Q: The target is the DUF2963 domain-containing protein from Strawberry lethal yellows phytoplasma.

Target sequence: MNYQKTFYYLDGKTKRFVVEYYPDGKLNKATWFHKDGKTINCIIEYNPKTGKKTKYTKYNPDGTVFNEIYYNPNGSIKTTKKILIIHKKTYPK

Starting nanobody, numbered sequentially: EVQLVESGGGLVQAGESLRLSCAASGSSFSFEEVGWYRQPPGKQREGVAAISQFGDPTYAESVKGRFAISKANAKNTVYLQMNSLRPEDTAVYYCKVVYRWREYWGQGTQVTVSS

Co-folded model of the target and the binder:
């Protein structure tokens, strides 16, 4: 069973972010919530050996993926997957 | 391994302004969150303002419109600008950072607002 640690908004009651660890206690992911404490804003995934980010996923309010960022093993950005946003771009007049 | 140095507290009159600073000593860090908390006399500690790694500040309702949190990443420093101070803002103010999912707290700085 994964272990988790919850951090709260300033009211001390509403979930702001939750950190989850693998069964061996190594860092797995952090989930950030909107002010309702329920709707996921983003998820950051980590390399358990280095503690560095491997992936960032930003969500739309409806729960669909807005964009993704993938990281190299050294923690630098490898790629950004924003193609869905580009293809769905509305052309204002 | 993160050391926090707070400054800028003091005694001021109601209606005046004060700026708190919190400098993180050591290496430059990418914090998941930085924030300010306060403990009024005889009361529990309460949150005042916070700003995440995404740059999205939040405020307690009692300070909204009067206080502004900001950060200077190049200086590894967090500020709290406190305008239109009231006697009810009297408290020990604490800086907190979340770094690699661990919380680090400053020693606190006293802010006293007299009428």
């Amino acid at each position: 069973m994964n272990y988790q640690k919850t951090f709260y908004y300033l009211d001390g009651k509403t979930k702001r972010f939750v950190v989850e660890y693998y069964p061996d206690g190594k860092l797995n992911k952090a989930t950030w919530f909107h002010k309702d404490g329920k709707t996921i804003n983003c998820i950051i995934e980590y390399n358990p050996k280095t503690g560095k980010k491997t992936k960032y996923t930003k969500y739309n309010p409806d729960g669909t993926v807005f964009n993704e960022i993938y990281y190299n093993p050294n923690g630098s950005i490898k790629t950004t997957k924003k193609i869905l946003i580009i293809h769905k771009k509305t052309y204002p007049k | 391994e993160v050391q926090l140095v707070e400054s800028g507290g003091g005694l001021v009159q109601a209606g005046e302004s004060l700026r708190l600073s919190c400098a993180a000593s050591g290496s430059s860090f990418s914090f998941e969150e930085v924030g300010w908390y306060r403990q009024p006399p005889g009361k529990q500690r309460e949150g005042v303002a916070a700003i995440s790694q995404f740059g999205d500040p939040t405020y307690a309702e009692s300070v909204k419109g009067r206080f502004a949190i900001s950060k200077a990443n190049a200086k590894n420093t967090v500020y709290l600008q406190m305008n239109s101070l009231r006697p009810e803002d009297t408290a020990v103010y604490y800086c907190k950072v979340v770094y690699r999912w661990r919380e680090y707290w400053g020693q606190g700085t006293q802010v006293t607002v007299s009428s």

A: All structures and effects described here come from computer predictions, not measurements.

Q: What does E32R/F54Y/Y59R do in the first trial?

A: Predicted binding is greatly reduced. Binder E32 and F54 originally rest against target W32, with F54 also reaching C42 and Y56, while binder Y59 grazes target L10. The variant has no reliable placement, so contacts cannot explain the loss.

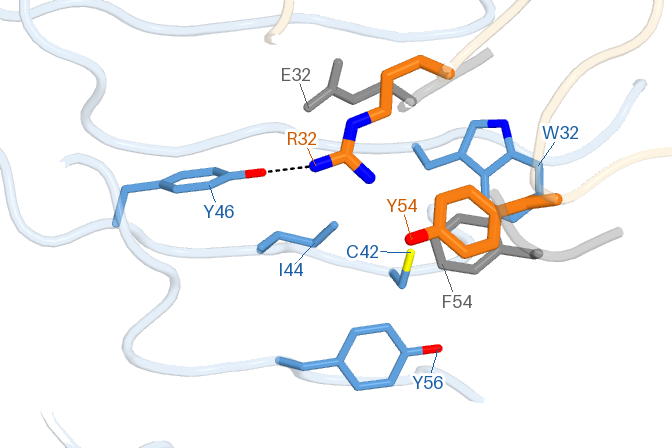
F54Y and E32R near target W32, C42 and Y56, with old side chains gray, new ones orange and target residues blue. In every panel, a dashed line is a polar contact in that particular model; only those that persist from model to model count as bonds in the text.

Q: What about S52N/V98L/W101F, again from the start?

A: This is predicted to be deleterious. Binder positions 52 and 98 keep their partners. In CDR3, F101 retains target F17, V19, L27, A30 and Y46 but loses W32. Binder E33 and E103 also lose packing against target F17 and F7, suggesting a looser fit.

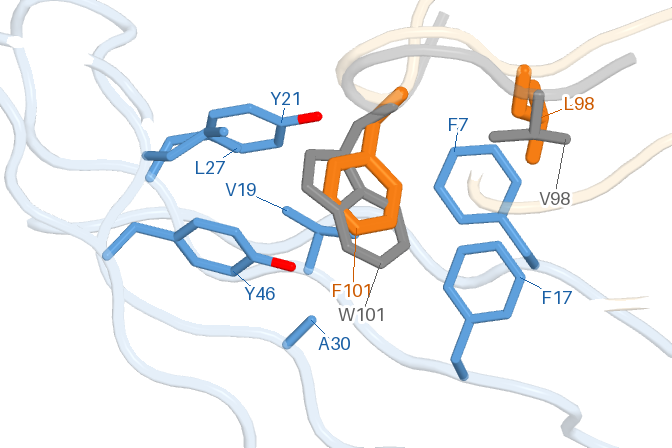
W101F and V98L beside target F7, F17, V19 and L27.

Q: How does A50G/S52Q/F54R fare?

A: Predicted binding is sharply reduced, and no dependable complex emerges. These CDR2 positions originally contact target L10, W32, C42 and Y56, a largely nonpolar surface that may suit the replacements poorly.

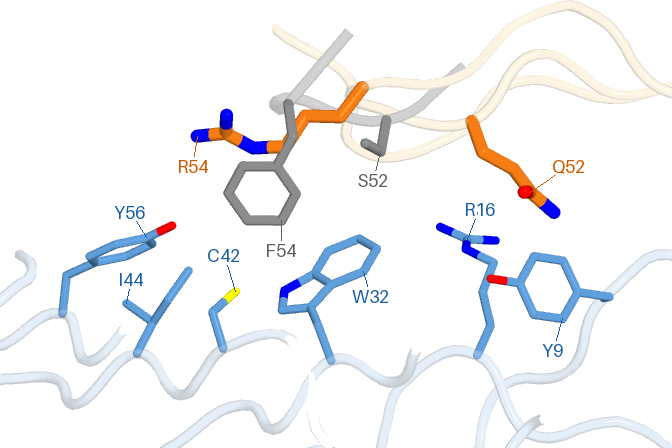
F54R and S52Q near target R16, W32 and Y56.

Q: And E32W/F54W/W101M?

A: The trial is predicted to be strongly deleterious. The binder's new W32 still meets target W32, but binder W54 finds no stable partner. Binder M101 gains a backbone hydrogen bond to target Y21 while losing Y46, and binder T58 leaves target Y9. Added bulk brings no extra packing here.

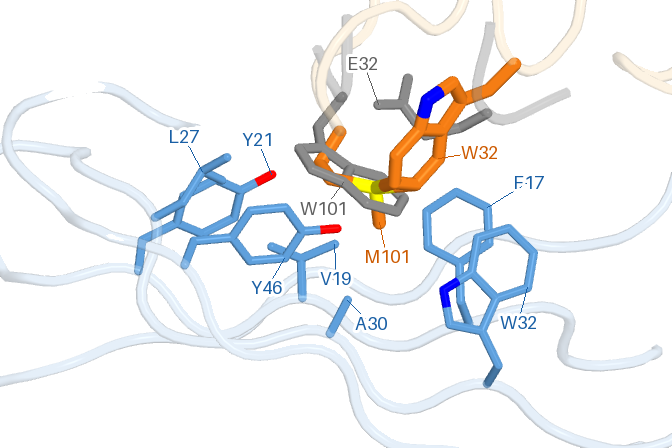
W101M and E32W beside target F17, Y21, W32 and Y46.

Q: What happens with E33D/Q53I?

A: Predicted binding is essentially unchanged, and the start remains the best design so far. In CDR1, the shorter D33 preserves the salt bridge to target R16, while binder I53 gives up only glancing contacts. Binder W101 gains target F7, though some packing on target W32 and F17 disappears.

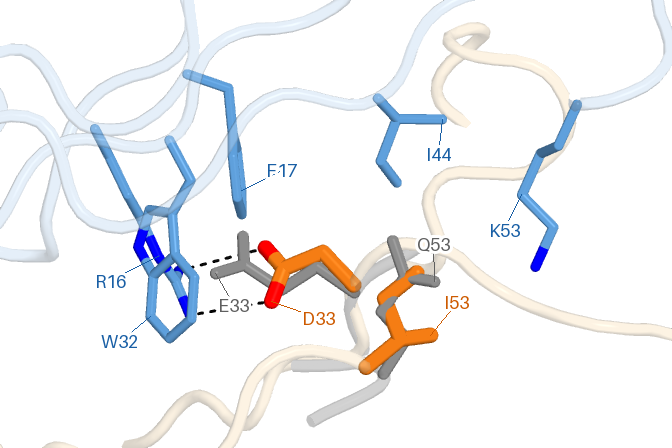
E33D and Q53I near target R16, F17 and W32.

Q: What is the effect of S52N/V98I?

A: Predicted binding is heavily reduced. Binder S52 normally sits against target W32, and V98 against target F7 and F17. Both replacements are larger and might crowd these rings, but the modelled arrangement is too uncertain to tell.

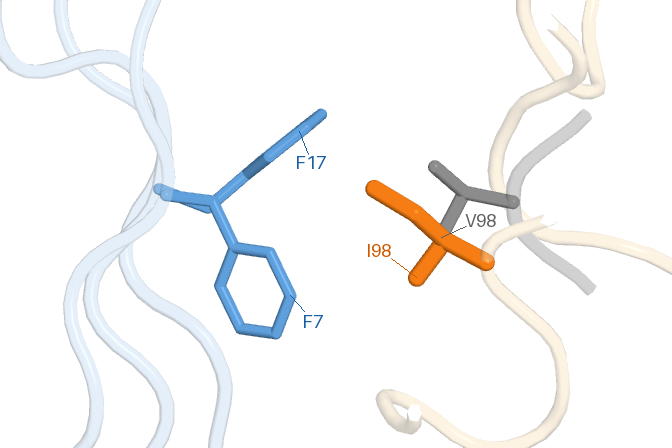
V98I beside target F7 and F17.

Q: What about E33I/S52D/V98F?

A: It is predicted to be highly deleterious, with no convincing docking. Binder I33 cannot replace the salt bridge to target R16, while D52 adds charge and F98 bulk at positions facing target aromatics. Any of these could contribute.

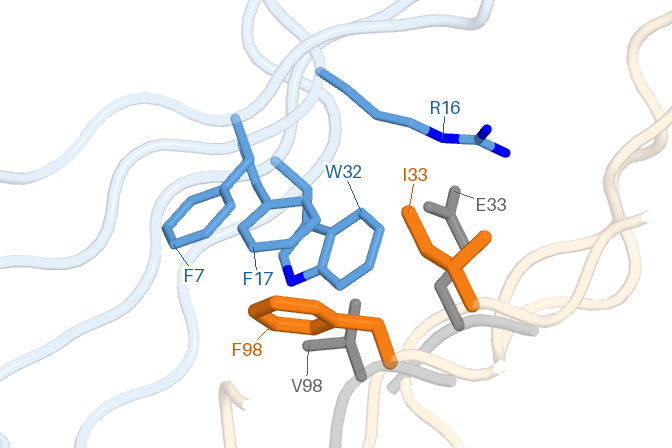
E33I and V98F near target F7, R16 and F17.

Q: How does Q53N/D56S/T58N compare?

A: Predicted binding is reduced. Binder positions 53 and 56 lose their faint contacts, and position 58 moves from target Y9 to L10. Binder S52 gains a hydrogen bond to target R16, but both it and binder E32 leave target W32, which may cost more.

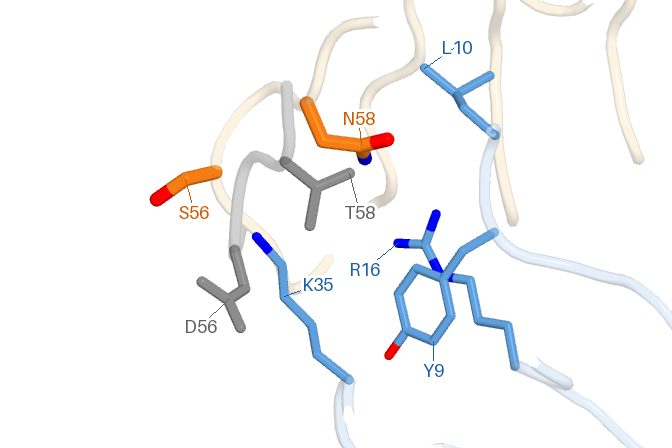
T58N and D56S near target Y9, L10 and R16.

Q: And F54W/D56W/W101N?

A: This is predicted to be about neutral, so it is not kept. The nanobody repositions: its N101 moves to target Y3, K5 and Y21, while W54 takes over much of W101's patch, including target F17, L27, A30 and Y46. Binder W56 meets target W32. One aromatic ring seems to stand in for another.

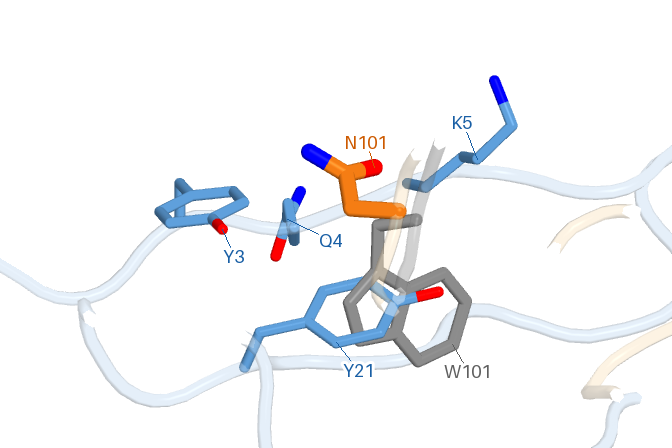
W101N near target Y3, K5 and Y21, with the old binder laid onto the new pose.

Q: What does E33L/Q53M/T58E do?

A: Predicted binding is improved, making this the best design so far. Binder L33 keeps packing on target R16 and F17 but loses the salt bridge. Binder E58 now pairs with R16, packs on target Y9 and L10, and hydrogen bonds to the L10 backbone. Binder M53 settles against target W32. Relocating the acid plausibly helps, though no substitution is isolated.

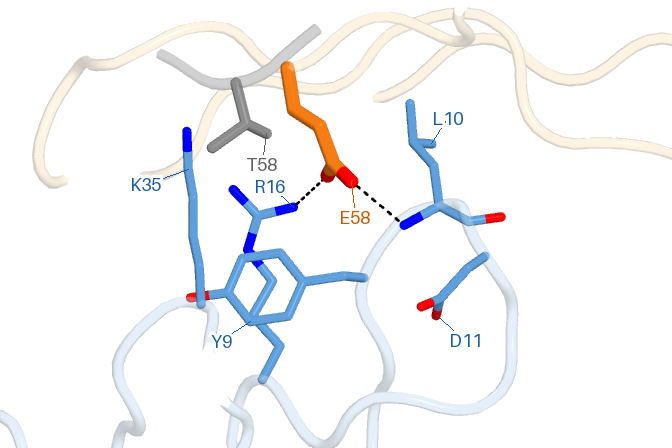
T58E beside target Y9, L10 and R16.

Q: Building on that, what about W101F/E103D?

A: The pair is predicted to be beneficial and is carried forward. Binder F101 gives up target W32 and a hydrogen bond to Y46, but keeps the other hydrophobic partners, adds F7, and forms a backbone hydrogen bond to target K5. Binder D103 only brushes F7. W101F also appeared in the second trial, so its value may depend on the surrounding residues.

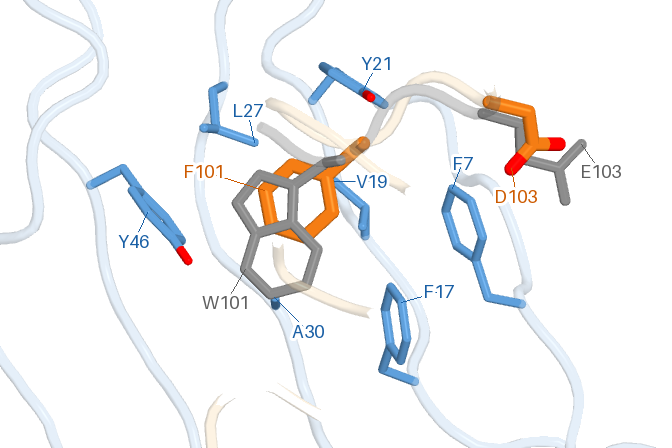
W101F and E103D beside target F7, F17, V19 and Y46.

Q: What follows from adding E32Q/F54L/P57I?

A: Predicted binding is improved, and this becomes the best design so far. Binder Q32 adds target F17 to its contact with W32, perhaps because a neutral side chain suits these rings. Binder L54 keeps target W32 and C42 but drops Y56. Binder I57 has no lasting contact, while E58 gains target K35.

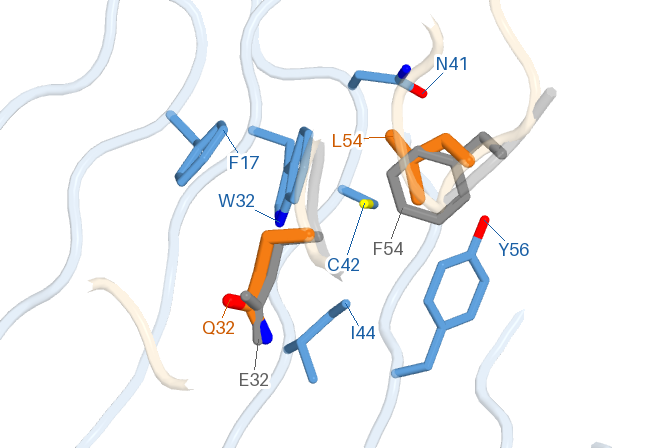
F54L and E32Q near target F17, W32 and C42.

Q: How does A50L/S52R/L54F fare on that design?

A: It is predicted to be severely deleterious, leaving no trustworthy complex. Binder F54 was tolerated earlier, so suspicion falls on enlarging binder A50, near target L10 and R16, or S52, against target W32.

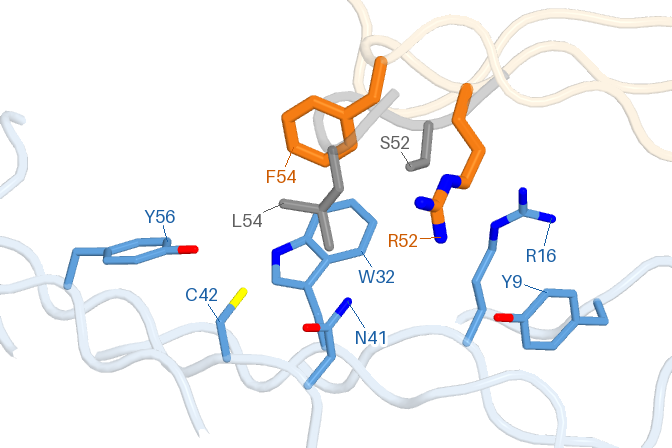
S52R and L54F near target R16, W32 and C42.

Q: And S52R/F101L?

A: Predicted binding is greatly reduced. The nanobody shifts, and its position 52 leaves target W32 for Y9 and R16, putting two positive charges close together. Binder L101 loses target F7, A30 and the bond to K5. A new salt bridge from binder D103 to K5 apparently cannot compensate.

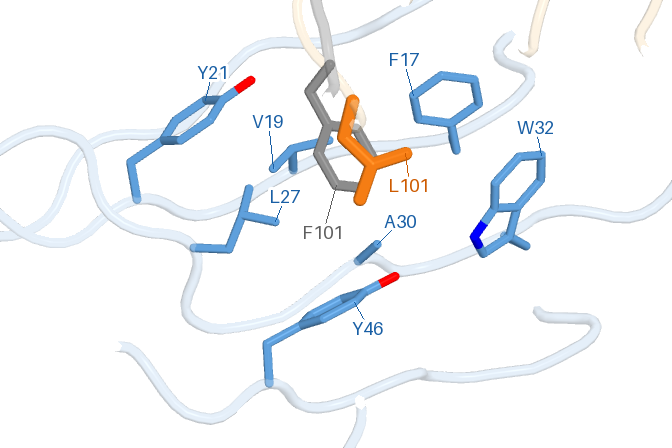
F101L beside target F17, V19, L27 and Y46.

Q: What happens with Q32G/V98I/F101S?

A: These are predicted to be strongly deleterious. In a shifted pose, binder S101 touches only target Y21, G32 makes just fleeting contacts, and I98 meets target K5 and F7. Removing the ring and the glutamine side chain probably leaves the hydrophobic surface poorly covered.

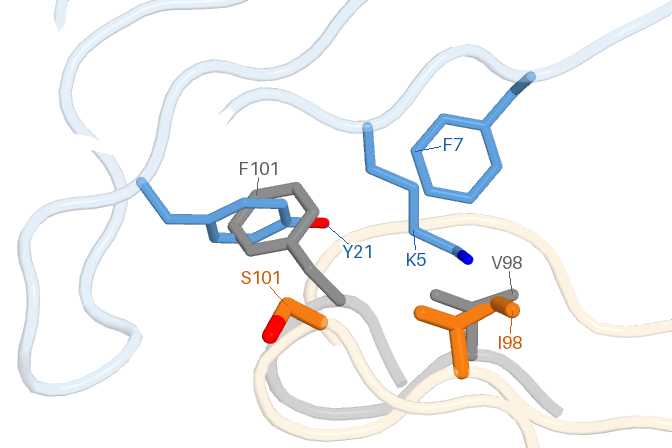
F101S and V98I near target K5, F7 and Y21, with the old binder laid onto the new pose.

Q: What about S52T/L54F/E58L?

A: Predicted binding is much reduced, with no credible placement. Leucine cannot make binder E58's salt bridges to target R16 and K35 or its hydrogen bond to L10. That is a plausible cause, although the two substitutions facing target W32 may contribute.

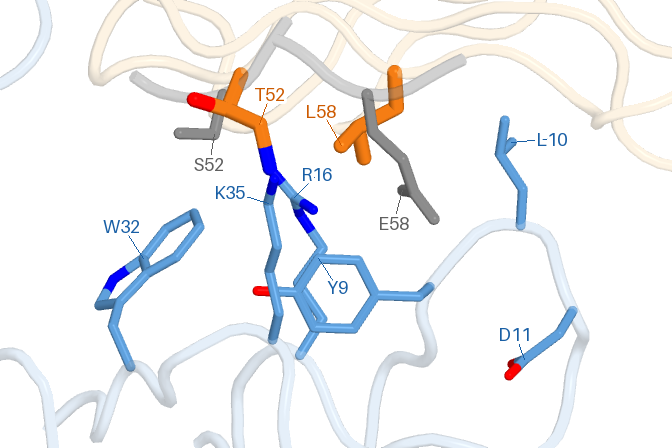
E58L and S52T near target L10, R16, W32 and K35.

Q: How does Q32K/D56S/V98L compare?

A: It is predicted to be highly deleterious. Binder K32 loses firm packing on target F17 and W32, and S56 forfeits the salt bridge that D56 now makes with target R16. Binder L98 adds F17, but F101 loses target A30 and its bond to K5.

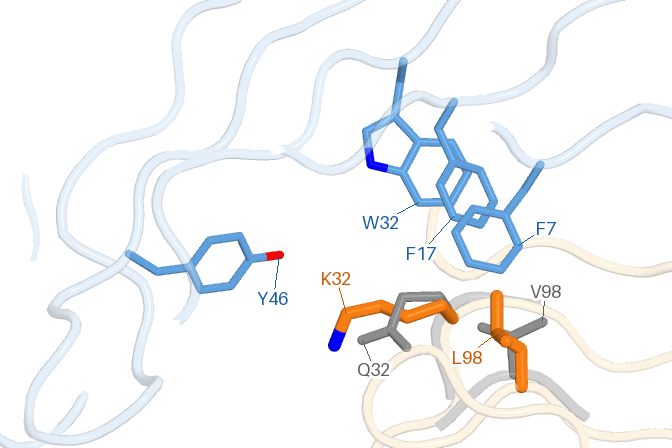
V98L and Q32K beside target F7, F17 and W32.

Q: Which design is best overall?

A: The one carrying E32Q/E33L/Q53M/F54L/P57I/T58E/W101F/E103D. Its predicted binding is greatly improved over the start, and its interface is modelled with confidence.

Its sequence is: EVQLVESGGGLVQAGESLRLSCAASGSSFSFQLVGWYRQPPGKQREGVAAISMLGDIEYAESVKGRFAISKANAKNTVYLQMNSLRPEDTAVYYCKVVYRFRDYWGQGTQVTVSS

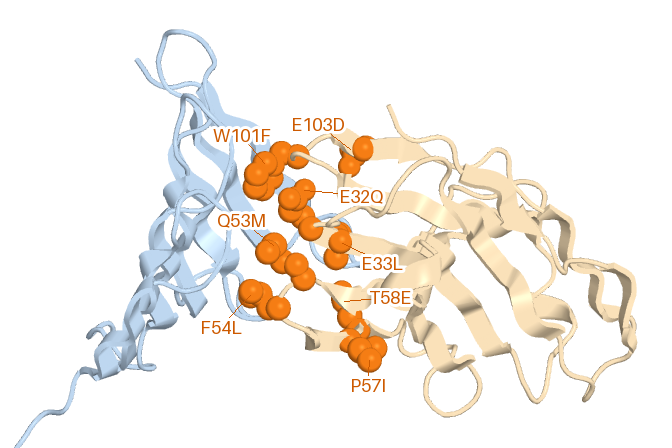
The whole final complex, with the target pale blue, the binder pale orange and side chains that differ from the start as orange spheres.

Q: What does this target want from a binder?

A: The predictions favor covering the exposed hydrophobic face of its strands. An aromatic ring at binder position 101, here phenylalanine, spans target F7, F17, V19, L27, A30 and Y46, with binder V98 alongside. Uncharged binder Q32, S52, M53 and L54 surround target W32.

They also favor acids facing the basic edge: binder D56 and E58 pair with target R16, and E58 also with K35. Binder L33 packs on R16, and framework Y37 on target L10.

Things to avoid include positive charge at binder positions 32 and 52, removing the acid at 58, and losing the ring at 101 without another covering its patch. Every trial replacing binder S52 or V98 reduces predicted binding, so both are best left small. Because substitutions always come in groups, these preferences are inferences.